Biochemist: The target is rice phosphopantothenate--cysteine ligase 2.

Target sequence: MAADPTTGGGEAESFFRAAPPLRDQDRVAGDLADFVARHSGSGGGGRLAGVVCVTSGGTTVPLEQRCVRYIDNFSSGQRGAASTEYFLKAGYAVIFIYRRGSKQPYCRFLPEDSFLDLFELGEESDIQVPESHAAVVKTAIRNYRKAIDEGLLLKLPFTTIFEYLQLLQMVGTAMNCLGRQGMFYLAAAVSDFYVPWESMAKHKIESASGPLNMQLNQVPKMLFILRKQWAPSAFCVSFKLETDPDILLQKAEAALRKYGMNVVVANELANYKDVVVMVTSNGRTTVRRPSKEDDVEEQLIDLLVEMHSEHIMQLNQDVHKLT

Starting nanobody sequence: EVQLVESGGGVVQPGGSLRLSCAASGFTFSTYALYWYRQAAGIERELIASIYRGGDTNYVDSVKGRFTISRDNSENTMYLQMNSLRAEDTGLYYCATPYWLSGKYEDYWGQGTLVTVSS

In silico complex, binder last:
Amino acid sequence: MAADPTTGGGEAESFFRAAPPLRDQDRVAGDLADFVARHSGSGGGGRLAGVVCVTSGGTTVPLEQRCVRYIDNFSSGQRGAASTEYFLKAGYAVIFIYRRGSKQPYCRFLPEDSFLDLFELGEESDIQVPESHAAVVKTAIRNYRKAIDEGLLLKLPFTTIFEYLQLLQMVGTAMNCLGRQGMFYLAAAVSDFYVPWESMAKHKIESASGPLNMQLNQVPKMLFILRKQWAPSAFCVSFKLETDPDILLQKAEAALRKYGMNVVVANELANYKDVVVMVTSNGRTTVRRPSKEDDVEEQLIDLLVEMHSEHIMQLNQDVHKLT
Amino acid sequence: EVQLVESGGGVVQPGGSLRLSCAASGFTFSTYALYWYRQAAGIERELIASIYRGGDTNYVDSVKGRFTISRDNSENTMYLQMNSLRAEDTGLYYCATPYWLSGKYEDYWGQGTLVTVSS
């Protein structure tokens, strides 16, 4: 009797029971409920487009409860930040679940290691933006302020795998009421393994004893649970990144079937800024940026918005069907 | 409607030259990257040259130094100058661009122009 990897519901309950509490959980739940209500068909003055949850950046796996050391599934968050900008441009409201310190929407141009280069002191110590940066900074402020002030962008930070999955559960269940108008765009780099929180309290990590031996548990397959339990009617997009192009599309097609995704976006690490392949049950669509100065995400989001629009319209055709 | 029409193919001796053209219509030509592909008999299409809207170019090794891709945005036309042609350059030459149509982003192709290099 081999365990079916798609039946990890008990592991998911065990994961959440053992996880440390999410900081600010009540405030996050309130903000999320307000955001979803604002945009659920009777929302205050937004366009009829959709609500998307974008996940961005990479999770960490703490090795200690007072986490100085961790395993990092690195992602800069470029894909998620750029995509959020294009979803907002397309008239979506966006819930942005992001790794603290990753690329942010409208801020991708910022010099991370030289932030003060954006500013200078004028006479009487006035703070100014040099003329060389002024147009870019003005545009970023304008776009960001519009998104926040119109209630179109909700940002939810994470660092650890525990925080990420707790936020994903909260957002998934909250967005269920949106039905087919909800989208998940799951671009975050999510860890496959973790150290159970309670096990960390009983471990000392000693460097002097030679090789470190640790037992890591598998992270529950939350894409399956999201798709089947939390938001079964939503349009779900996931990502597959590989270094080996020979197996990339096979793995993307397998993920499509295994998790019931609407789209799996296949990326090769060497060229992921230039080209992606959208894998659906209807076939494959290649998306290429026109030049190095363009974002591949612009065309990718345009296509996803159209596919999502078609998904929404299928409601009238699938009223009584079970799948 | 997006159209790409190749021309300039023909029969040429080894060592000779040809210039292929790709006339485009139905989209904003200047904002898209453009590609030349080659298909020899019994072989899948091979990307051989690319030109991006900023003018950067890329070539596969087998044509580098012999072929030159260019574009003229005022004429909505891409070109492939082929010099020092070899028998193995024989094939059907396609131009392509990625394009958004009816909710899909697809590579659009011309019908191809035949190049035959023979003595």
């Amino acid at each position: 009797m081999a365990a079916d990897p798609t039946t990890g519901g008990g592991e998911a309950e065990s994961f959440f029971r053992a996880a440390p509490p999410l900081r600010d959980q009540d405030r996050v739940a309130g903000d999320l409920a307000d955001f979803v209500a604002r945009h659920s068909g009777s929302g205050g003055g937004g366009r009829l487009a959709g609500v998307v949850c974008v996940t961005s950046g990479g999770t960490t796996v703490p090795l200690e409860q007072r986490c100085v050391r961790y395993i990092d599934n690195f992602s800069s968050g470029q894909r998620g930040a750029a995509s959020t900008e294009y979803f907002l441009k397309a008239g979506y409201a966006v819930i942005f679940i992001y790794r603290r310190g990753s690329k942010q929407p409208y801020c991708r141009f910022l010099p991370e290691d030289s932030f003060l280069d954006l500013f200078e002191l004028g006479e009487e110590s006035d703070i100014q933006v040099p003329e060389s940066h002024a147009a870019v900074v003005k545009t970023a402020i304008r776009n960001y302020r519009k998104a926040i002030d119109e209630g179109l962008l909700l940002k939810l930070p994470f660092t650890t795998i525990f925080e990420y999955l707790q936020l994903l559960q909260m957002v998934g269940t909250a967005m269920n009421c949106l039905g087919r108008q909800g989208m998940f765009y799951l671009a975050a780099a999510v860890s496959d393994f973790y150290v159970p929180w309670e096990s960390m309290a009983k471990h000392k990590i000693e460097s002097a004893s030679g090789p470190l031996n640790m037992q890591l548990n598998q992270v529950p397959k939350m894409l399956f649970i999201l798709r089947k339990q939390w938001a079964p009617s939503a349009f779900c997009v996931s990502f597959k990144l590989e270094t080996d192009p020979d197996i990339l599309l096979q793995k993307a097609e397998a993920a499509l079937r295994k998790y019931g995704m609407n789209v799996v976006v296949a990326n090769e690490l060497a060229n992921y800024k230039d080209v992606v392949v959208m894998v659906t049950s209807n076939g494959r669509t290649t998306v290429r940026r026109p030049s190095k100065e363009d974002d591949v995400e612009e065309q990718l989001i345009d296509l996803l918005v159209e596919m999502h629009s078609e998904h929404i319209m299928q409601l009238n055709q699938d009223v009584h069907k079970l799948t | 409607e997006v159209q790409l029409v190749e021309s300039g193919g023909g029969v040429v001796q080894p060592g000779g030259s040809l210039r292929l053209s790709c006339a485009a219509s139905g989209f904003t030509f200047s904002t898209y990257a453009l590609y030349w592909y080659r298909q020899a008999a019994g072989i899948e299409r091979e990307l051989i040259a690319s030109i991006y809207r900023g003018g950067d170019t890329n070539y596969v090794d087998s044509v580098k130094g012999r072929f030159t891709i260019s574009r003229d945005n005022s004429e909505n036309t891409m070109y492939l100058q082929m010099n020092s042609l070899r028998a193995e350059d024989t094939g059907l030459y396609y131009c392509a661009t990625p394009y958004w149509l009816s909710g899909k982003y697809e590579d659009y192709w011309g019908q191809g122009t035949l190049v035959t290099v023979s003595s």

Structural biologist: All structures and binding effects here are computed, and would need experiments to confirm them.

Biochemist: What happens with D to S at position 56 and Y to W at position 105 of the binder, numbering each chain sequentially?

Structural biologist: Predicted affinity rises, and this mutant becomes the baseline. The starting nanobody has no reliable placement. Now W105, in CDR3, lies against the target's helical residues A29, L32, A33, M170, T173 and A174, hydrogen-bonding to T173 and the M170 backbone. That largely nonpolar patch plausibly suits an aromatic ring. However, S56 in CDR2 also hydrogen-bonds to target R38, so either substitution could be responsible.

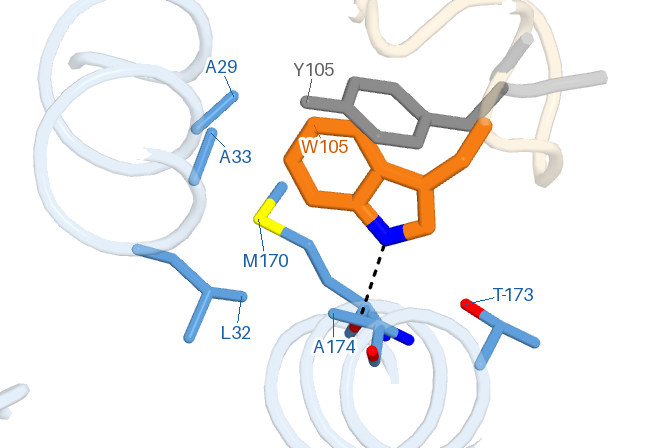
Y to W at position 105 beside target A29, L32, M170 and T173, with the old side chain overlaid in gray, the new in orange and the target in blue. The close-ups each come from a single predicted structure, whose polar contacts are dashed; a bond that most other predictions lack is treated as absent in the text.

Biochemist: What about S to Y at position 56, W to Y at 105 and E to T at 106?

Structural biologist: This is a poorer predicted binder, with no dependable pose. Binder E106 has no stable contact to lose, so the other two substitutions are likelier causes.

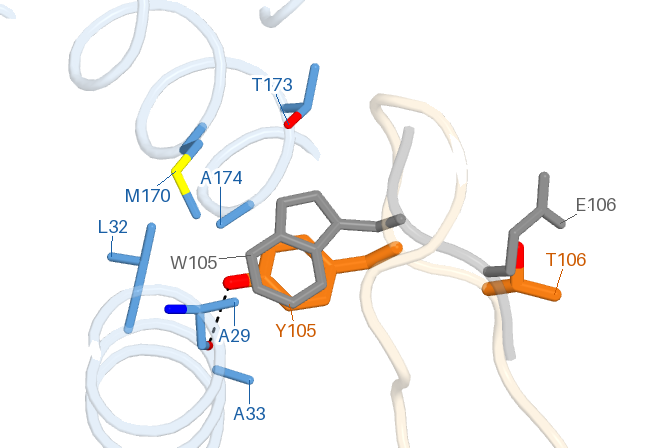
W to Y at position 105 and E to T at 106, with target A29, M170 and T173.

Biochemist: And T to N at position 31 with W to Y at 105?

Structural biologist: Predicted affinity falls. Binder T31 only grazes target D26 and G30, and the mutant's placement is too uncertain to say what asparagine does there.

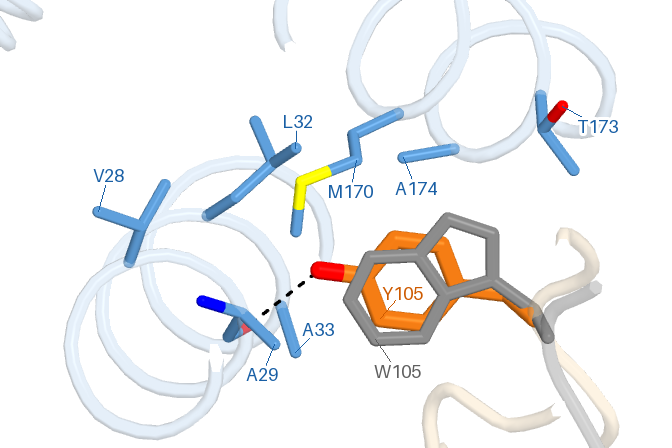
W to Y at position 105, with target V28, L32 and M170.

Biochemist: Suppose it is T to R at position 31, with W to Y at 105?

Structural biologist: That is less likely to bind, by the model. No trustworthy pose emerges, and arginine's effect cannot be separated from the removal of tryptophan.

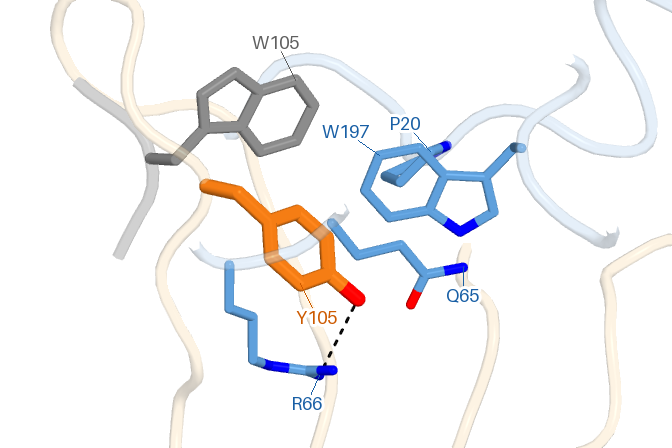
W to Y at position 105, overlaid near target P20, Q65, R66 and W197.

Biochemist: How about S to E at position 56, W to Y at 105 and D to Y at 107?

Structural biologist: Together they are expected to reduce affinity. Glutamate could in principle pair with target R38, serine's partner, but there is no credible pose to support that. Binder D107 has no lasting contact in the baseline.

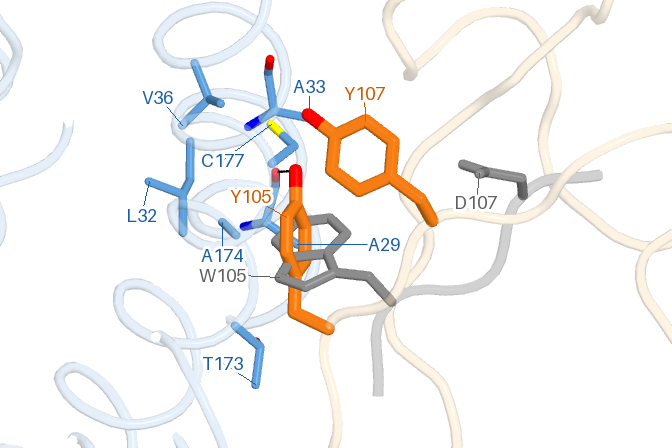
W to Y at position 105 and D to Y at 107, with target L32, V36 and C177.

Biochemist: And Y to W at position 52 with W to Y at 105?

Structural biologist: The modelled interface deteriorates. Binder Y52 rests against target D34 and R38 in the baseline, whereas the mutant cannot be placed reliably. Every mutant losing W105 so far shares that problem, suggesting that this baseline leans on it.

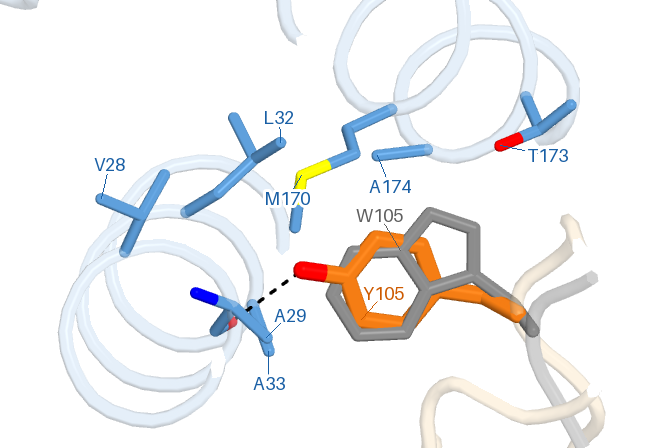
W to Y at position 105, with target A29, A33 and A174.

Biochemist: What does T to R at position 31 do alone?

Structural biologist: Predicted affinity rises sharply, giving a new baseline. Where threonine only brushes the surface, arginine lies against target R27 and G30 and forms a salt bridge with target D31, which apparently outweighs the like charge of R27 nearby. Its CDR1 neighbours T28 and Y32 gain hydrogen bonds to target D26, although binder Y52 loses its packing against target D34. The earlier arginine mutant differs only by having Y105, so tryptophan is favored in this setting.

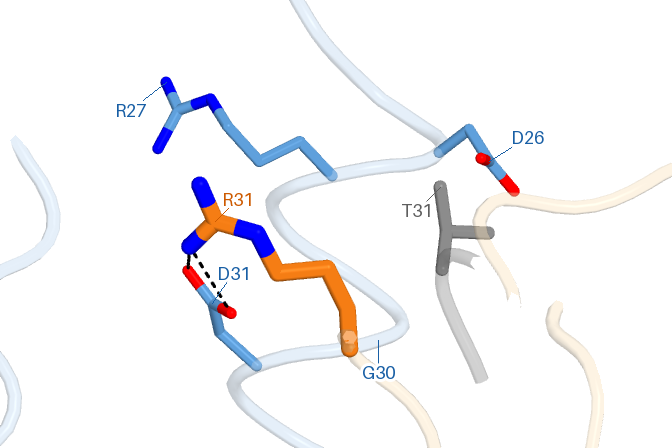
T to R at position 31, with target D26, R27, G30 and D31.

Biochemist: What follows from R to I at position 31, S to D at 56 and W to Y at 105?

Structural biologist: It is a far poorer predicted binder, without a convincing pose. Isoleucine cannot make the salt bridge, and the tryptophan goes too. Binder S56 no longer has a steady contact in this baseline.

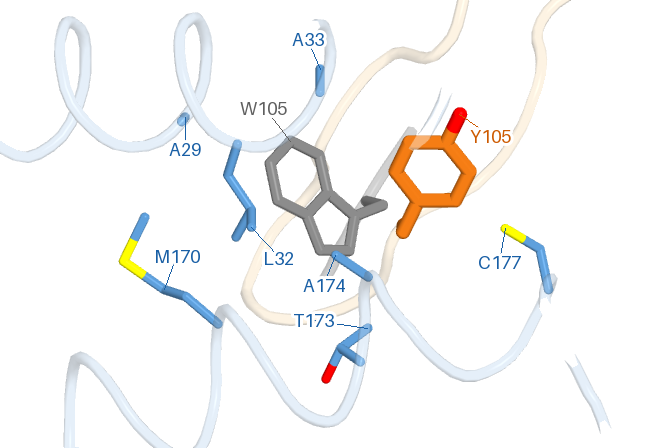
W to Y at position 105, with target L32, M170 and C177.

Biochemist: And R to T at position 31, S to R at 102 and W to Y at 105?

Structural biologist: Predicted affinity falls steeply, and the placement becomes uncertain. Binder S102 has no regular partner, so losing R31 and W105 is the simpler explanation.

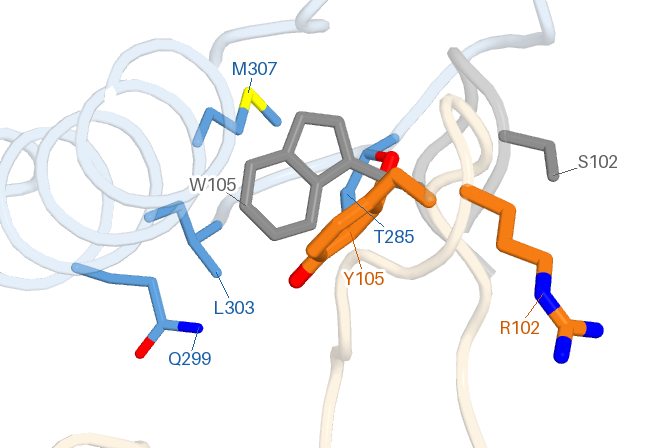
W to Y at position 105 and S to R at 102, overlaid near target T285, Q299, L303 and M307.

Biochemist: What about F to R at position 27, T to I at 28, G to W at 54 and W to Y at 105?

Structural biologist: The model makes this much less likely to bind and finds no reliable pose. Binder F27 and G54 only skim target D26 and R38, respectively. Isoleucine lacks the hydroxyl that T28 offers target D26, which may compound the loss of tryptophan.

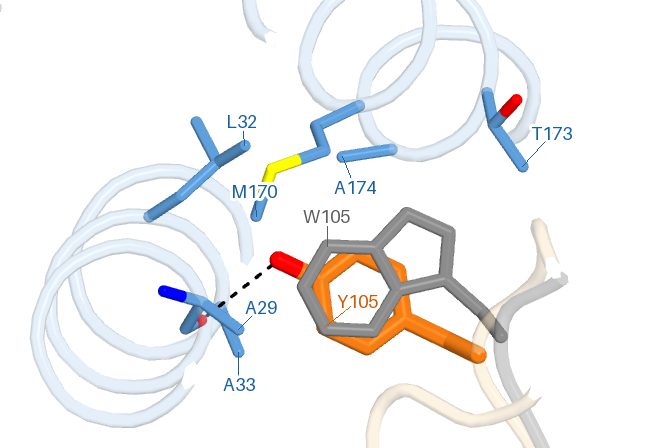
W to Y at position 105, with target A29, L32 and T173.

Biochemist: And S to D at position 30, A to V at 33, G to E at 54, L to T at 101 and W to Y at 105?

Structural biologist: This is a far better predicted binder, and all five substitutions enter the baseline. The binder's alanine hardly reaches target D34, while the larger valine fits against D34 and A37. Y105 gives up target T173 and tryptophan's hydrogen bonds, but keeps the remaining packing and hydrogen-bonds to the backbone of target A29. Binder D30, E54 and T101 make no persistent contacts. Valine's packing may help, though no substitution is isolated.

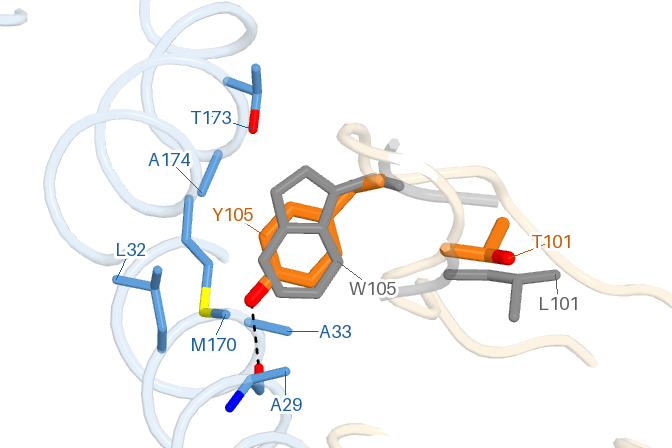
W to Y at position 105 and L to T at 101, with target A29, L32 and M170.

Biochemist: How does the model treat R to T at position 31, V to S at 33, S to D at 56 and N to Y at 58?

Structural biologist: They are expected to reduce affinity greatly, and no clear pose remains. Binder S56 and N58 lack stable contacts, pointing toward the loss of arginine's salt bridge and valine's packing.

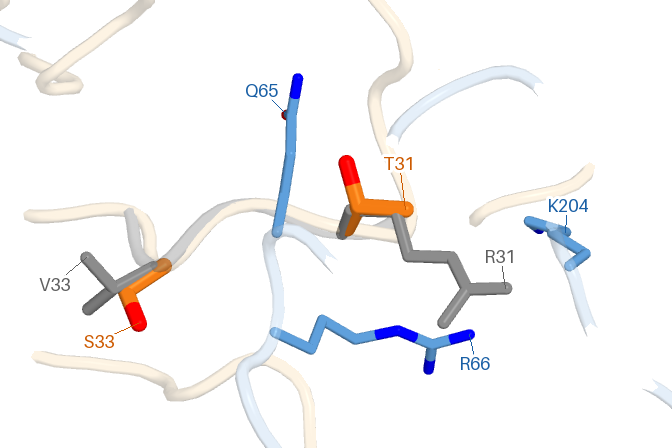
R to T at position 31 and V to S at 33, overlaid near target Q65, R66 and K204.

Biochemist: What of R to N at position 31, Y to Q at 32 and S to I at 50?

Structural biologist: The modelled interface deteriorates. Asparagine trades the salt bridge for a hydrogen bond to the backbone of target D26. Glutamine loses tyrosine's packing against target D26, A29 and G30, and the hydrogen bonds from binder positions 28 and 32 disappear. I50 just reaches target A37. Binder V33 exchanges target D34 for A33, and binder Y35 and R53 gain packing, apparently too little to compensate.

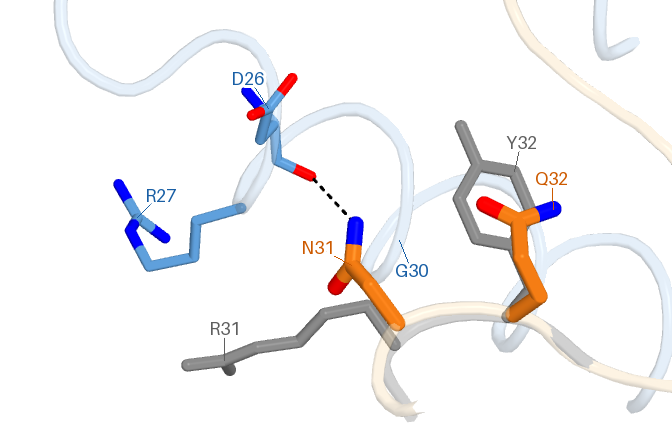
R to N at position 31 and Y to Q at 32, overlaid near target D26, R27 and G30.

Biochemist: And G to K at position 55, N to K at 58, S to E at 102 and E to V at 106?

Structural biologist: These are expected to enhance affinity, and all four join the baseline. K58, longer than asparagine, makes a new hydrogen bond to the backbone of target R38, which may contribute. The other three positions have no steady contacts before or after, leaving their roles unexplained.

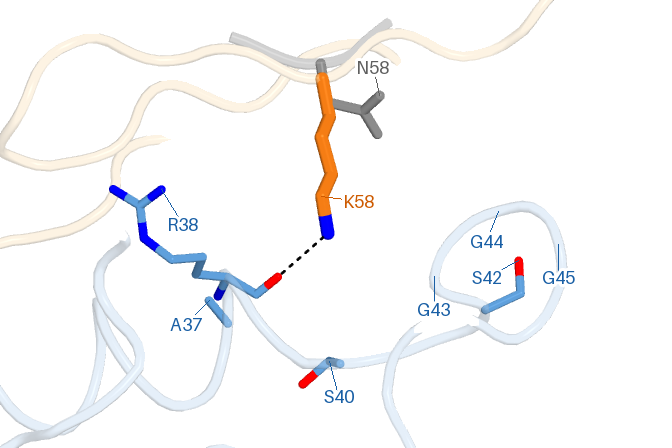
N to K at position 58, with target A37, R38 and S40.

Biochemist: What about Y to F at position 52 and S to T at 56?

Structural biologist: Predicted affinity is essentially unchanged, so the baseline stays. Phenylalanine covers target D34, A37 and R38 as tyrosine does, suggesting that the ring matters more than the hydroxyl. T56 adds a hydrogen bond to target R38, without a net gain for the pair.

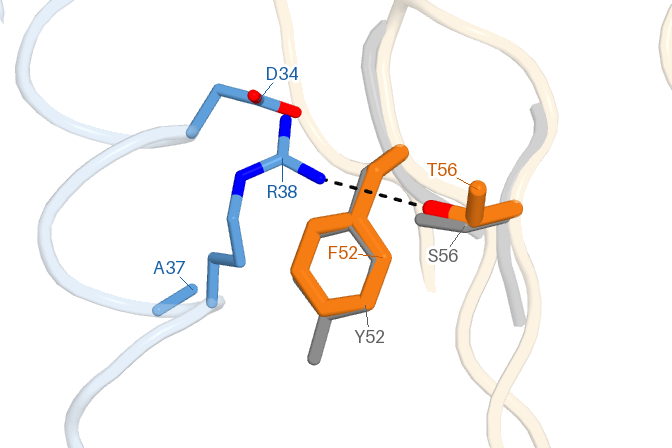
Y to F at position 52 and S to T at 56, with target D34, A37 and R38.

Biochemist: And V to A at position 60, T to K at 101 and Y to W at 105?

Structural biologist: Predicted affinity falls sharply. Tryptophan regains its earlier contacts, and binder Y52 gains contacts with target G30 and D31. However, binder T28 loses its backbone hydrogen bond to target D26, and binder R31 leaves target G30 and the charge of R27. Neither framework position 60 nor position 101 steadily touches the target in either design. The larger ring might shift CDR1, but the contacts do not settle the cause.

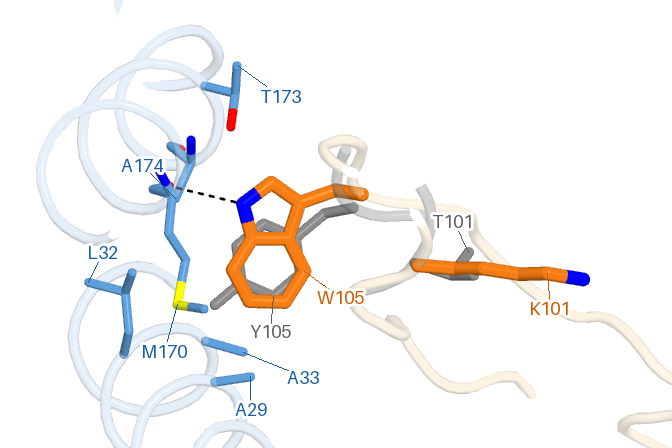
Y to W at position 105 and T to K at 101, with target A29, M170 and T173.

Biochemist: Which design is best overall?

Structural biologist: The baseline that introduces K55, K58, E102 and V106. It is a far better predicted binder than the start, with a confidently modelled interface.

Final sequence: EVQLVESGGGVVQPGGSLRLSCAASGFTFDRYVLYWYRQAAGIERELIASIYREKSTKYVDSVKGRFTISRDNSENTMYLQMNSLRAEDTGLYYCATPYWTEGKYVDYWGQGTLVTVSS

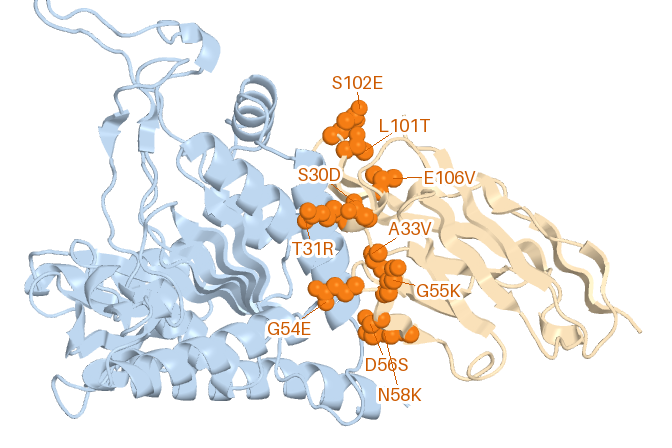
The whole final complex, with the target pale blue, the binder pale orange and side chains differing from the start as orange spheres.

Biochemist: What does this target want from a binder?

Structural biologist: The predictions favor polar partners for its charged helical surface. In the binder, that means arginine at 31 pairing with target D31, the only gain traced to a single substitution, and T28 and Y32 hydrogen-bonding to target D26. In the final model, binder R53 also forms a salt bridge with target D31, while binder E54 pairs with target R38 and K58 bonds to that residue's backbone.

For packing, they favor a compact nonpolar valine at binder position 33 and aromatic rings at 52 and 105, supported by P98 against target A33 and W100 against target Q25, A29, Q169 and M170. The preferred ring at 105 appears to depend on the surrounding sequence, with tyrosine in the best design.

They disfavor stripping CDR1 of its salt bridge, hydrogen bonds or packing, and possibly placing an acid at binder position 56, although those warnings all come from combined substitutions.